User: How can a nanobody grip a mostly helical surface where acidic and basic side chains mingle with greasy ones? The target is a YdcH family protein from Thaumasiovibrio.

Target sequence: MLGEKHDLVTDFPHFSERIAEMRQQNADFKEMSQQYDDLDKQIRVLELNDSPISDMAFNRLKKHRAHLKDRLYHMLTH

Starting nanobody: QVQLVESGGGLVQPGRSLRLSCAASGYPVSFIYMAWYRQAPGKQRELVASIKIGGSTNYADSVKGRFTISRDNGKNTVYLQMNSLKPEDTAVYYCNVKFYDYWGQGTQVTVSS

Computed backbone of the complex, before any changes:
Amino acid sequence: MLGEKHDLVTDFPHFSERIAEMRQQNADFKEMSQQYDDLDKQIRVLELNDSPISDMAFNRLKKHRAHLKDRLYHMLTH
Amino acid sequence: QVQLVESGGGLVQPGRSLRLSCAASGYPVSFIYMAWYRQAPGKQRELVASIKIGGSTNYADSVKGRFTISRDNGKNTVYLQMNSLKPEDTAVYYCNVKFYDYWGQGTQVTVSS
Repeated sequence: MLGEKHDLVTDFPHFSERIAEMRQQNADFKEMSQQYDDLDKQIRVLELNDSPISDMAFNRLKKHRAHLKDRLYHMLTH
Repeated sequence: QVQLVESGGGLVQPGRSLRLSCAASGYPVSFIYMAWYRQAPGKQRELVASIKIGGSTNYADSVKGRFTISRDNGKNTVYLQMNSLKPEDTAVYYCNVKFYDYWGQGTQVTVSS
């Protein structure tokens, strides 16, 4: 079983309706939010197992997730 | 630390094929969305093809049926197979980690008789 998920709706519960609207209205937002959720799932899978990738590569995935989260938040609030 | 190196470009006649490679270091291509873009002189950079974590792909209408994006996780490399090349495919081709600032230098593709 995967650990606690941090998908976009879980991270921004007050924006659930706005997220749904943006996914329908903005193709880049839709795809970026999907990449965020997919990447979060992959990071959680790696955390549950002895990761087959280096600590450096794993940290880059986490930084990528944080970068996507910041961009999505910016789009949600502007 | 993250490097994307495009290769495989060249001058080819219309109707011929090329395979572009994007070798990534420092970033596992199987865990992210990767994309190919192209930019012709005087035009905006445009998305050509993308591949998602699960392997599903997306293509620009102008290349559907002719181009195929794929990846080899063992070599940490993403490919663009370009068949039935046309003069309008002439451009510098870039690979990129989609929605992030990891860009390669690009590789020139010129389709001319």

Advisor: It must cover the greasy patches while giving partners to the polar groups it buries. All structures and binding effects here are computed, not measured in a laboratory. Numbering runs sequentially along each chain, without an antibody scheme.

User: The first trial puts histidine in place of Tyr33 and serine in place of Phe99. In CDR1, Tyr33 hydrogen-bonds to the target's Gln35 and Asp38; in CDR3, Phe99 packs against its Asp28, Glu31 and Met32. Does affinity go up or down?

Advisor: Sharply down, by prediction, with no reliable binding arrangement. Shrinking both aromatics probably costs packing, though their effects can't be separated.

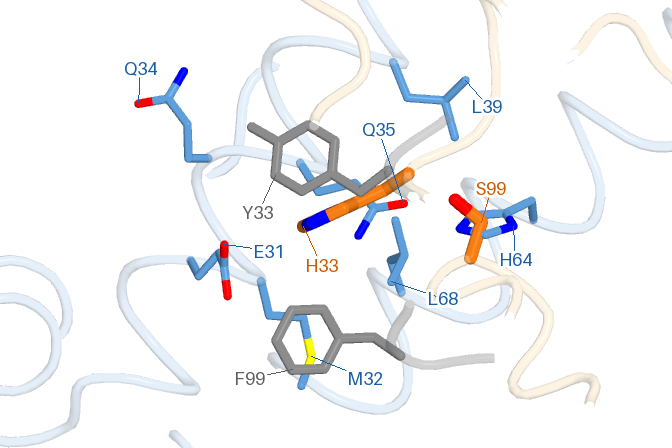
Histidine 33 and serine 99, overlaid on the earlier pose near target Glu31, Met32 and Gln35, with old side chains gray, new ones orange and target residues blue. Dashes in these pictures mark polar contacts in a single prediction; a bond that most other predictions lack is treated as absent in the text.

User: Take alanine in place of Pro28, which touches target Ala57 and Leu61, and arginine in place of Lys98, which salt-bridges target Glu31. Do they damage binding?

Advisor: They don't; predicted binding improves, and this becomes the working design. Ala28 meets the target's Ile53, while Arg98 keeps the salt bridge and adds a backbone hydrogen bond to target His64. Arginine's broad charged tip may suit this acidic patch, but either substitution could be responsible.

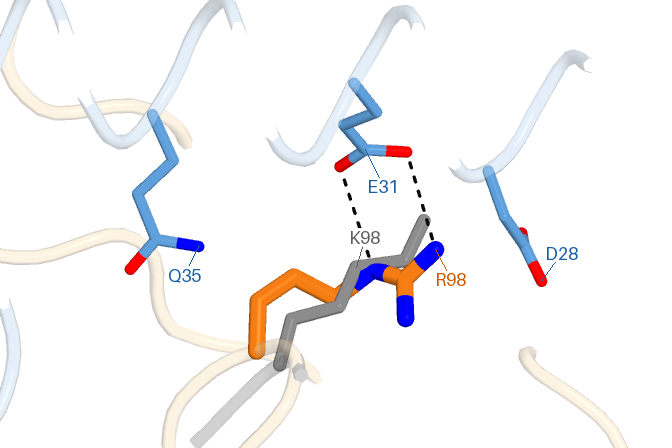
Arginine in place of Lys98, beside target Asp28, Glu31 and Gln35.

User: Consider isoleucine in place of Phe31, tryptophan in place of Tyr33 and aspartate in place of Ser50. Phe31 covers target Leu46, Ile53 and Leu61, Tyr33 bonds to Asp38, and Ser50 grazes Glu31. Stronger or weaker?

Advisor: Weaker, in the model, and the binder sits differently. Ile31 moves to target Val45 and Asn49, Trp33 touches Asp38 without the hydrogen bond, and Asp50 finds no lasting partner. The new shapes may not fit the original position.

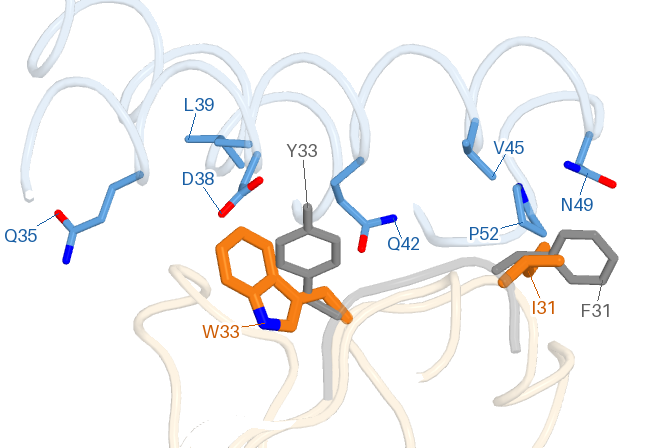
Tryptophan 33 and isoleucine 31 near target Asp38, Gln42 and Val45, with the old binder overlaid on the new pose.

User: Try arginine in place of Tyr27, proline in place of Phe31 and glycine in place of Ser50. Tyr27 lies against target Arg60 and Leu61; the others sit as before. Better or worse than the working design?

Advisor: Predicted to be far worse, with no convincing pose. Arginine could repel target Arg60, and proline may leave the greasy patch uncovered.

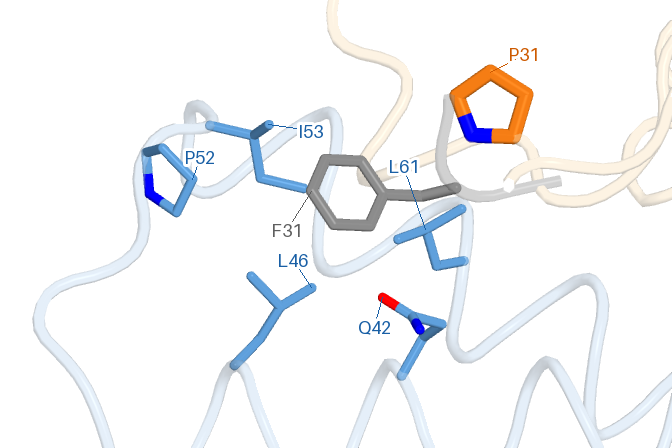
Proline in place of Phe31, overlaid on the earlier pose near target Leu46, Ile53 and Leu61.

User: Now arginine in place of the binder's Ile53, isoleucine in place of Phe99 and tyrosine in place of Asp101. The old residues respectively touch target Asp38 and Gln42, cover Met32, and salt-bridge Arg71. Which way does affinity move?

Advisor: Computed affinity drops steeply, and placement becomes uncertain. Losing the ring and the charge pair together may be too much.

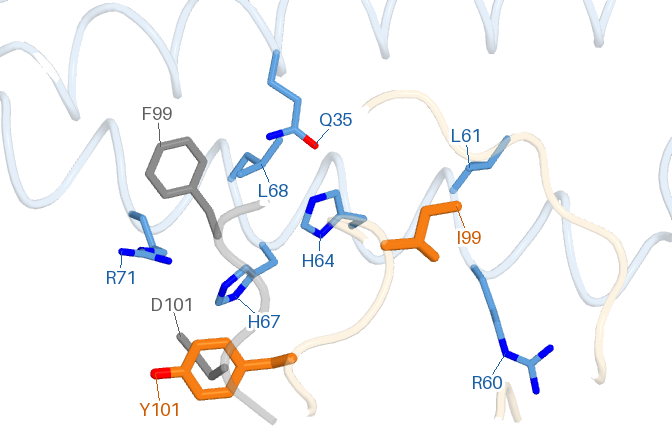
Isoleucine 99 and tyrosine 101, overlaid on the earlier pose near target His67, Leu68 and Arg71.

User: Is binding harmed by histidine in place of Tyr33, the partner of target Asp38, with leucine in place of Phe99, beside target Met32?

Advisor: It is; modelled binding suffers badly, without a dependable pose. Leucine's greasiness evidently isn't enough alongside histidine.

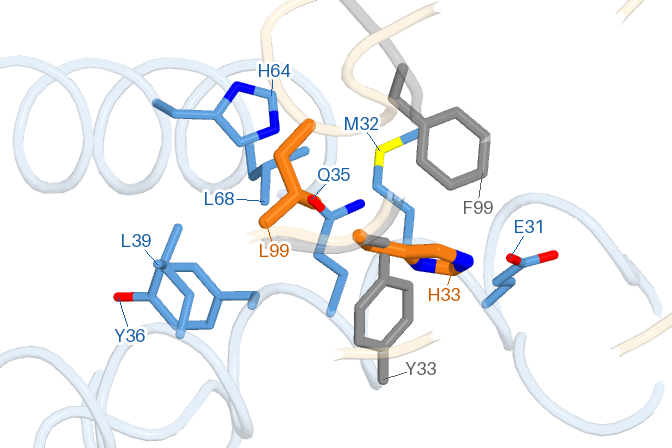
Leucine 99 and histidine 33, overlaid on the earlier pose near target Glu31, Met32 and Gln35.

User: Would phenylalanine in place of Ile32, which only brushes target Leu39 and Leu61, make a stronger or weaker binder?

Advisor: Neither; the prediction is comparable, so Ile32 stays. The ring packs against target Leu61 and His64, but the binder's Gly26 and Tyr27 lose Arg60, and its Ile53 loses Gln42. Gains and losses may cancel.

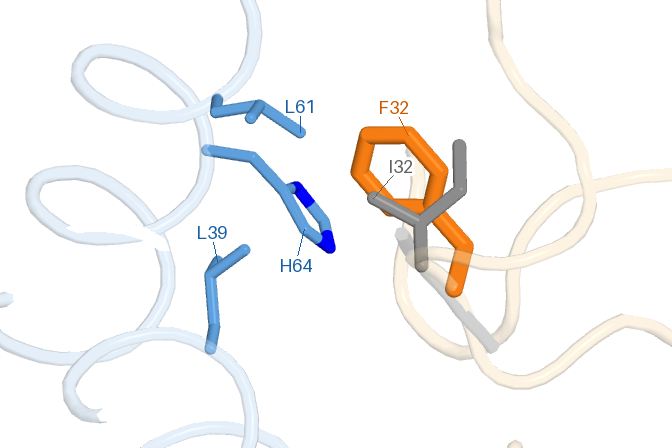
Phenylalanine in place of Ile32, beside target Leu39, Leu61 and His64.

User: Tyr33 spans target Glu31, Gln34, Gln35 and Asp38. Does arginine in its place leave binding better or worse?

Advisor: Much worse, computationally, with no trustworthy pose. Despite the nearby acids, a positive charge apparently can't replace tyrosine's particular shape and hydrogen bonding.

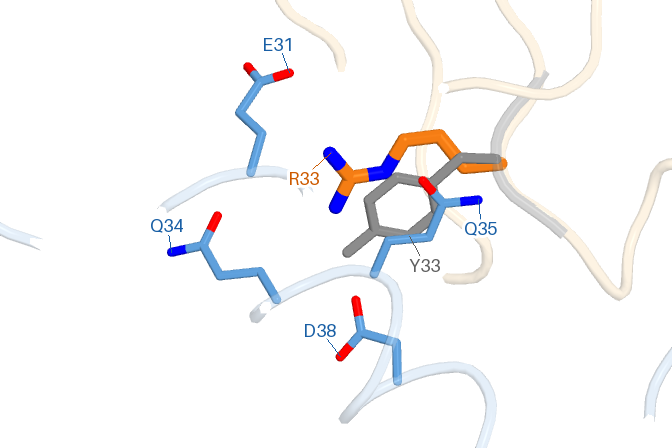
Arginine in place of Tyr33, near target Glu31, Gln34, Gln35 and Asp38.

User: Take tyrosine in place of Phe31, serine in place of the binder's Ile53 and asparagine in place of Tyr100. The old residues cover the target's Leu46 patch, touch Asp38 and Gln42, and skim His64, respectively. Up or down?

Advisor: Up, by prediction, giving a new working design. Tyr31 still packs against target Gln42, Leu46 and Leu61, while Ser53 and Asn100 make only glancing contact. Small polar residues may suit the rim, but the contacts don't explain the gain.

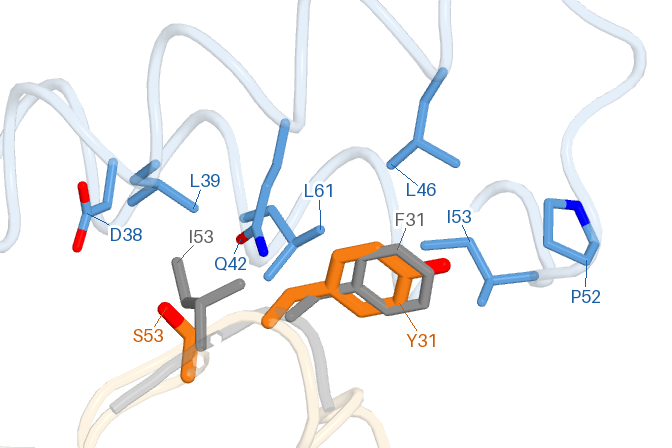
Tyrosine 31 and serine 53 near target Asp38, Gln42, Leu46 and Leu61.

User: Tyr33 still bonds to target Asp38, and Phe99 now also reaches target Leu68. Does asparagine in place of Tyr33, with leucine in place of Phe99, hurt?

Advisor: It does; expected binding suffers greatly, and no clear pose emerges. Both replacements probably cover too little surface.

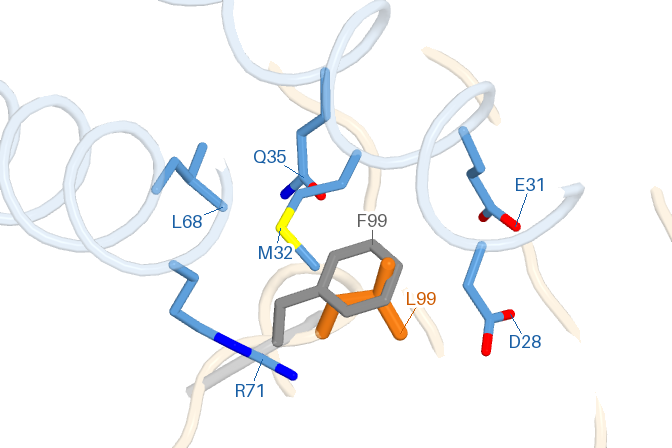
Leucine in place of Phe99, near target Met32, Leu68 and Arg71.

User: Suppose lysine goes in place of Ser53, which grazes target Asp38, and histidine in place of Arg98, which pairs with target Glu31. Stronger or weaker?

Advisor: Far weaker in the model, which can't place the binder reliably. Shorter and mostly neutral, histidine would probably forfeit the salt bridge, though lysine may contribute.

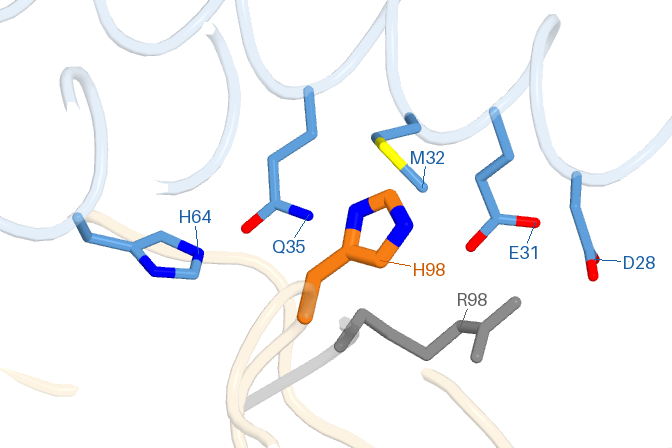
Histidine in place of Arg98, overlaid on the earlier pose near target Asp28 and Glu31.

User: How about proline in place of Ala28, leucine in place of Ile32 and arginine in place of Lys52? The old residues touch the target's Ile53, brush Leu39 and Leu61, and hydrogen-bond to Gln34, respectively. Better or worse?

Advisor: Predicted binding is far worse, with no settled pose. The contacts don't identify a cause, and proline was tolerated in the starting design.

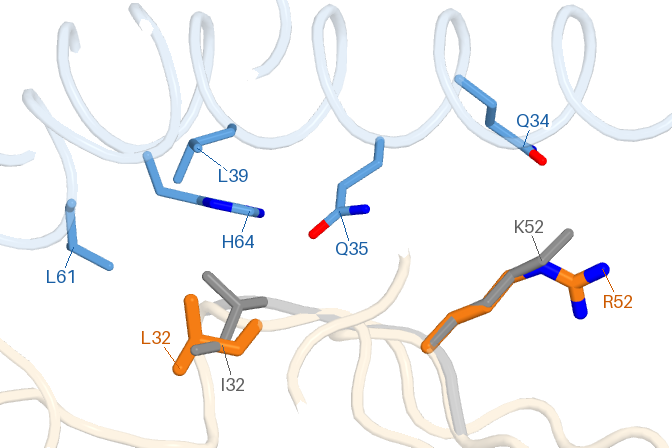
Arginine 52 and leucine 32, overlaid on the earlier pose near target Gln34, Leu39 and Leu61.

User: Does serine in place of Ala28, against the target's Ile53, raise or lower affinity?

Advisor: It lowers computed affinity greatly, leaving the pose in doubt. A hydroxyl may be unwelcome beside that greasy side chain, though so small a contact hardly explains the drop.

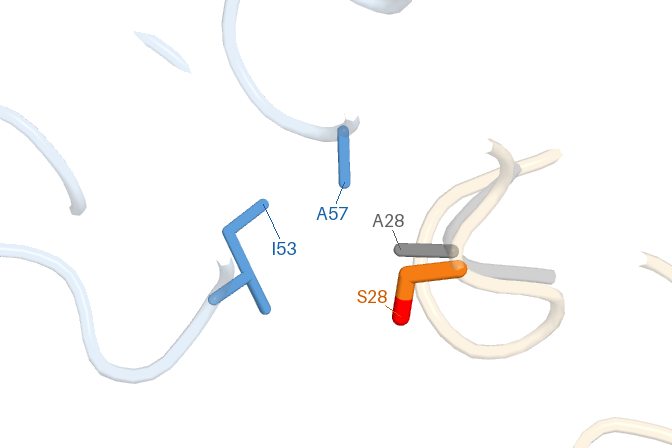
Serine in place of Ala28, near target Ile53 and Ala57.

User: Assess tryptophan in place of Tyr27, with tyrosine in place of both Arg98 and Asn100. The old residues lean on target Arg60, salt-bridge Glu31, and skim His67 and Arg71, respectively. Is binding damaged?

Advisor: It is, severely, by prediction, with no credible pose. Tyr100 was tolerated earlier, so the lost charge or tryptophan's bulk seems the likelier cause.

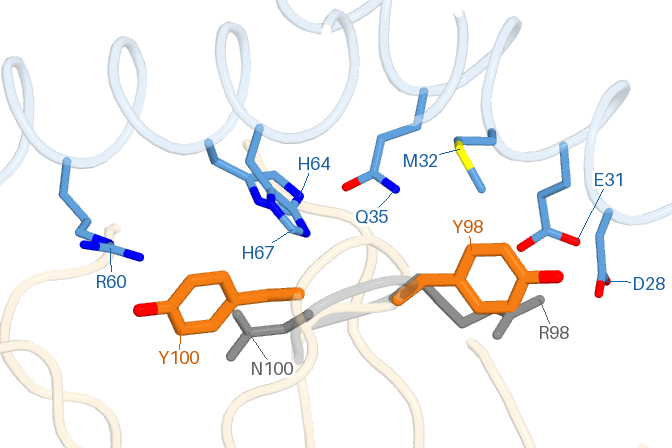
Tyrosines 98 and 100, overlaid on the earlier pose near target Glu31, His64 and His67.

User: In this working design, Ile32 lightly touches target Gln35, Leu39, Leu61 and His64. Would phenylalanine in its place be stronger or weaker?

Advisor: Much stronger, as modelled, and it is carried forward. The ring packs against target Leu39, Arg60, Leu61 and His64, probably filling space isoleucine left open. The binder's Val2 gains target Met56, although Asp101 loses its salt bridge. This substitution was neutral before Tyr31, Ser53 and Asn100 arrived, so its value appears to depend on at least one of them.

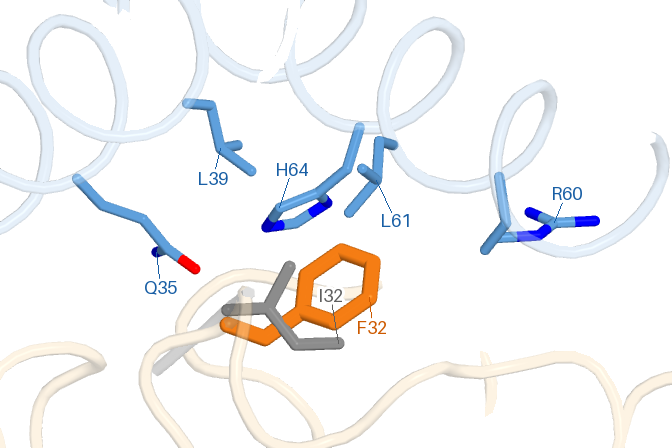
Phenylalanine in place of Ile32, among target Leu39, Arg60, Leu61 and His64.

User: Consider methionine in place of Ala28, lysine in place of Arg98 and tyrosine in place of Phe99. Ala28 now just grazes target Ile53 and Ala57, Arg98 bridges Asp28 and Glu31, and Phe99 covers Met32 and Leu68. Better or worse?

Advisor: Far worse, in the calculation. Met28 packs against target Ala57 and Tyr99 adds a hydrogen bond to Glu31, but Lys98 lacks arginine's bridge to Asp28 and its backbone bonds. Binder Phe32 also loses target Leu39. Those losses probably outweigh the additions.

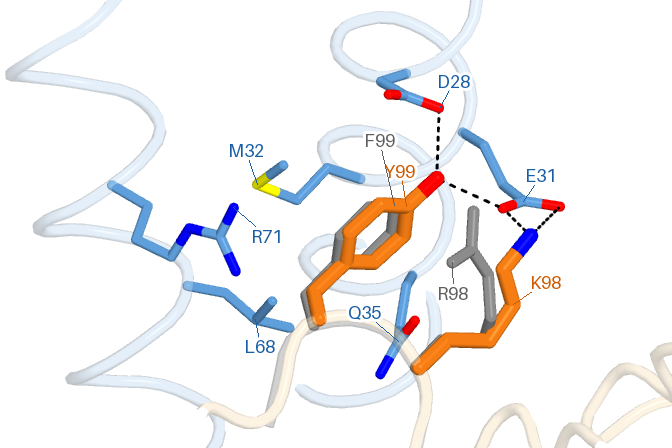
Tyrosine 99 and lysine 98 near target Asp28, Glu31, Met32 and Leu68.

User: With glutamine in place of Tyr27, against target Arg60, and glycine in place of Tyr33, bonded to target Gln34, Gln35 and Asp38, does affinity rise or fall?

Advisor: Predicted affinity falls steeply, and no firm pose remains. Removing both rings probably strips away too much packing.

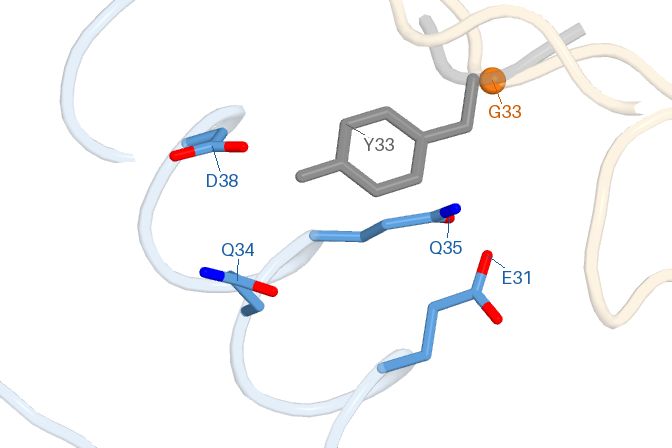
Glycine in place of Tyr33, near target Glu31, Gln34, Gln35 and Asp38.

User: Try isoleucine in place of Gly26, which skims target Met56, Ala57 and Arg60, plus arginine in place of Tyr27 and isoleucine in place of Tyr33, both positioned as before. Does binding suffer?

Advisor: It does, heavily, in the model, with no assured pose. Ile33 has no side-chain donor for target Asp38, and Arg27 may repel target Arg60, but neither is tested alone.

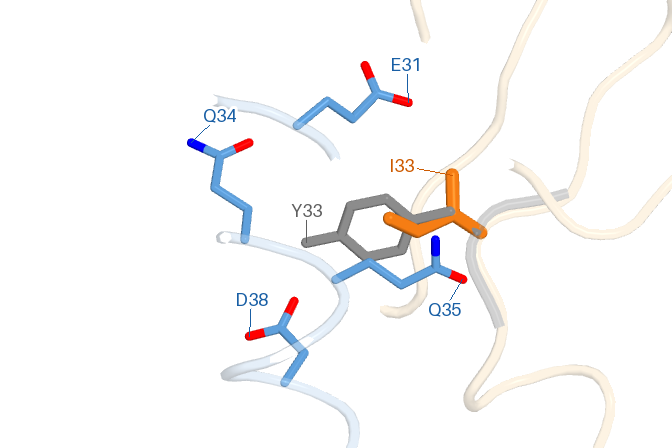
Isoleucine in place of Tyr33, overlaid on the earlier pose near target Gln35 and Asp38.

User: Which design comes out best, and what does this target want?

Advisor: The best carries Ala28, Tyr31, Phe32, Ser53, Arg98 and Asn100. It has a confidently modelled interface and is predicted to bind far better than the start.

Final sequence: QVQLVESGGGLVQPGRSLRLSCAASGYAVSYFYMAWYRQAPGKQRELVASIKSGGSTNYADSVKGRFTISRDNGKNTVYLQMNSLKPEDTAVYYCNVRFNDYWGQGTQVTVSS

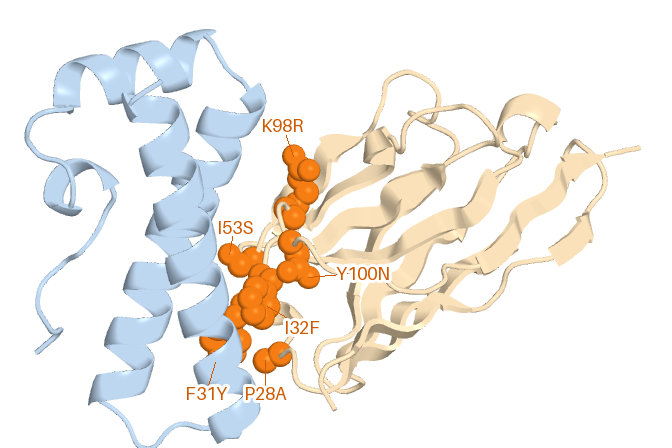
The whole final complex, with the target pale blue, the binder pale orange and side chains that differ from the start as orange spheres.

The predictions favor an aromatic run in CDR1: Tyr31 over the target's Leu46, Ile53 and Leu61, Phe32 against Leu39 and His64, and Tyr33 hydrogen-bonding to Asp38. In CDR3, they favor Arg98 facing target Asp28 and Glu31, with Phe99 over Met32 and Leu68. Binder Tyr27 rests on target Arg60, and small polar residues are acceptable at binder positions 53 and 100.

They argue against replacing Tyr33, even with a charge complementary to its surroundings, and against serine at binder position 28. Replacing Tyr27, Arg98 or Phe99 also looks unfavorable, though that evidence comes only from combined substitutions.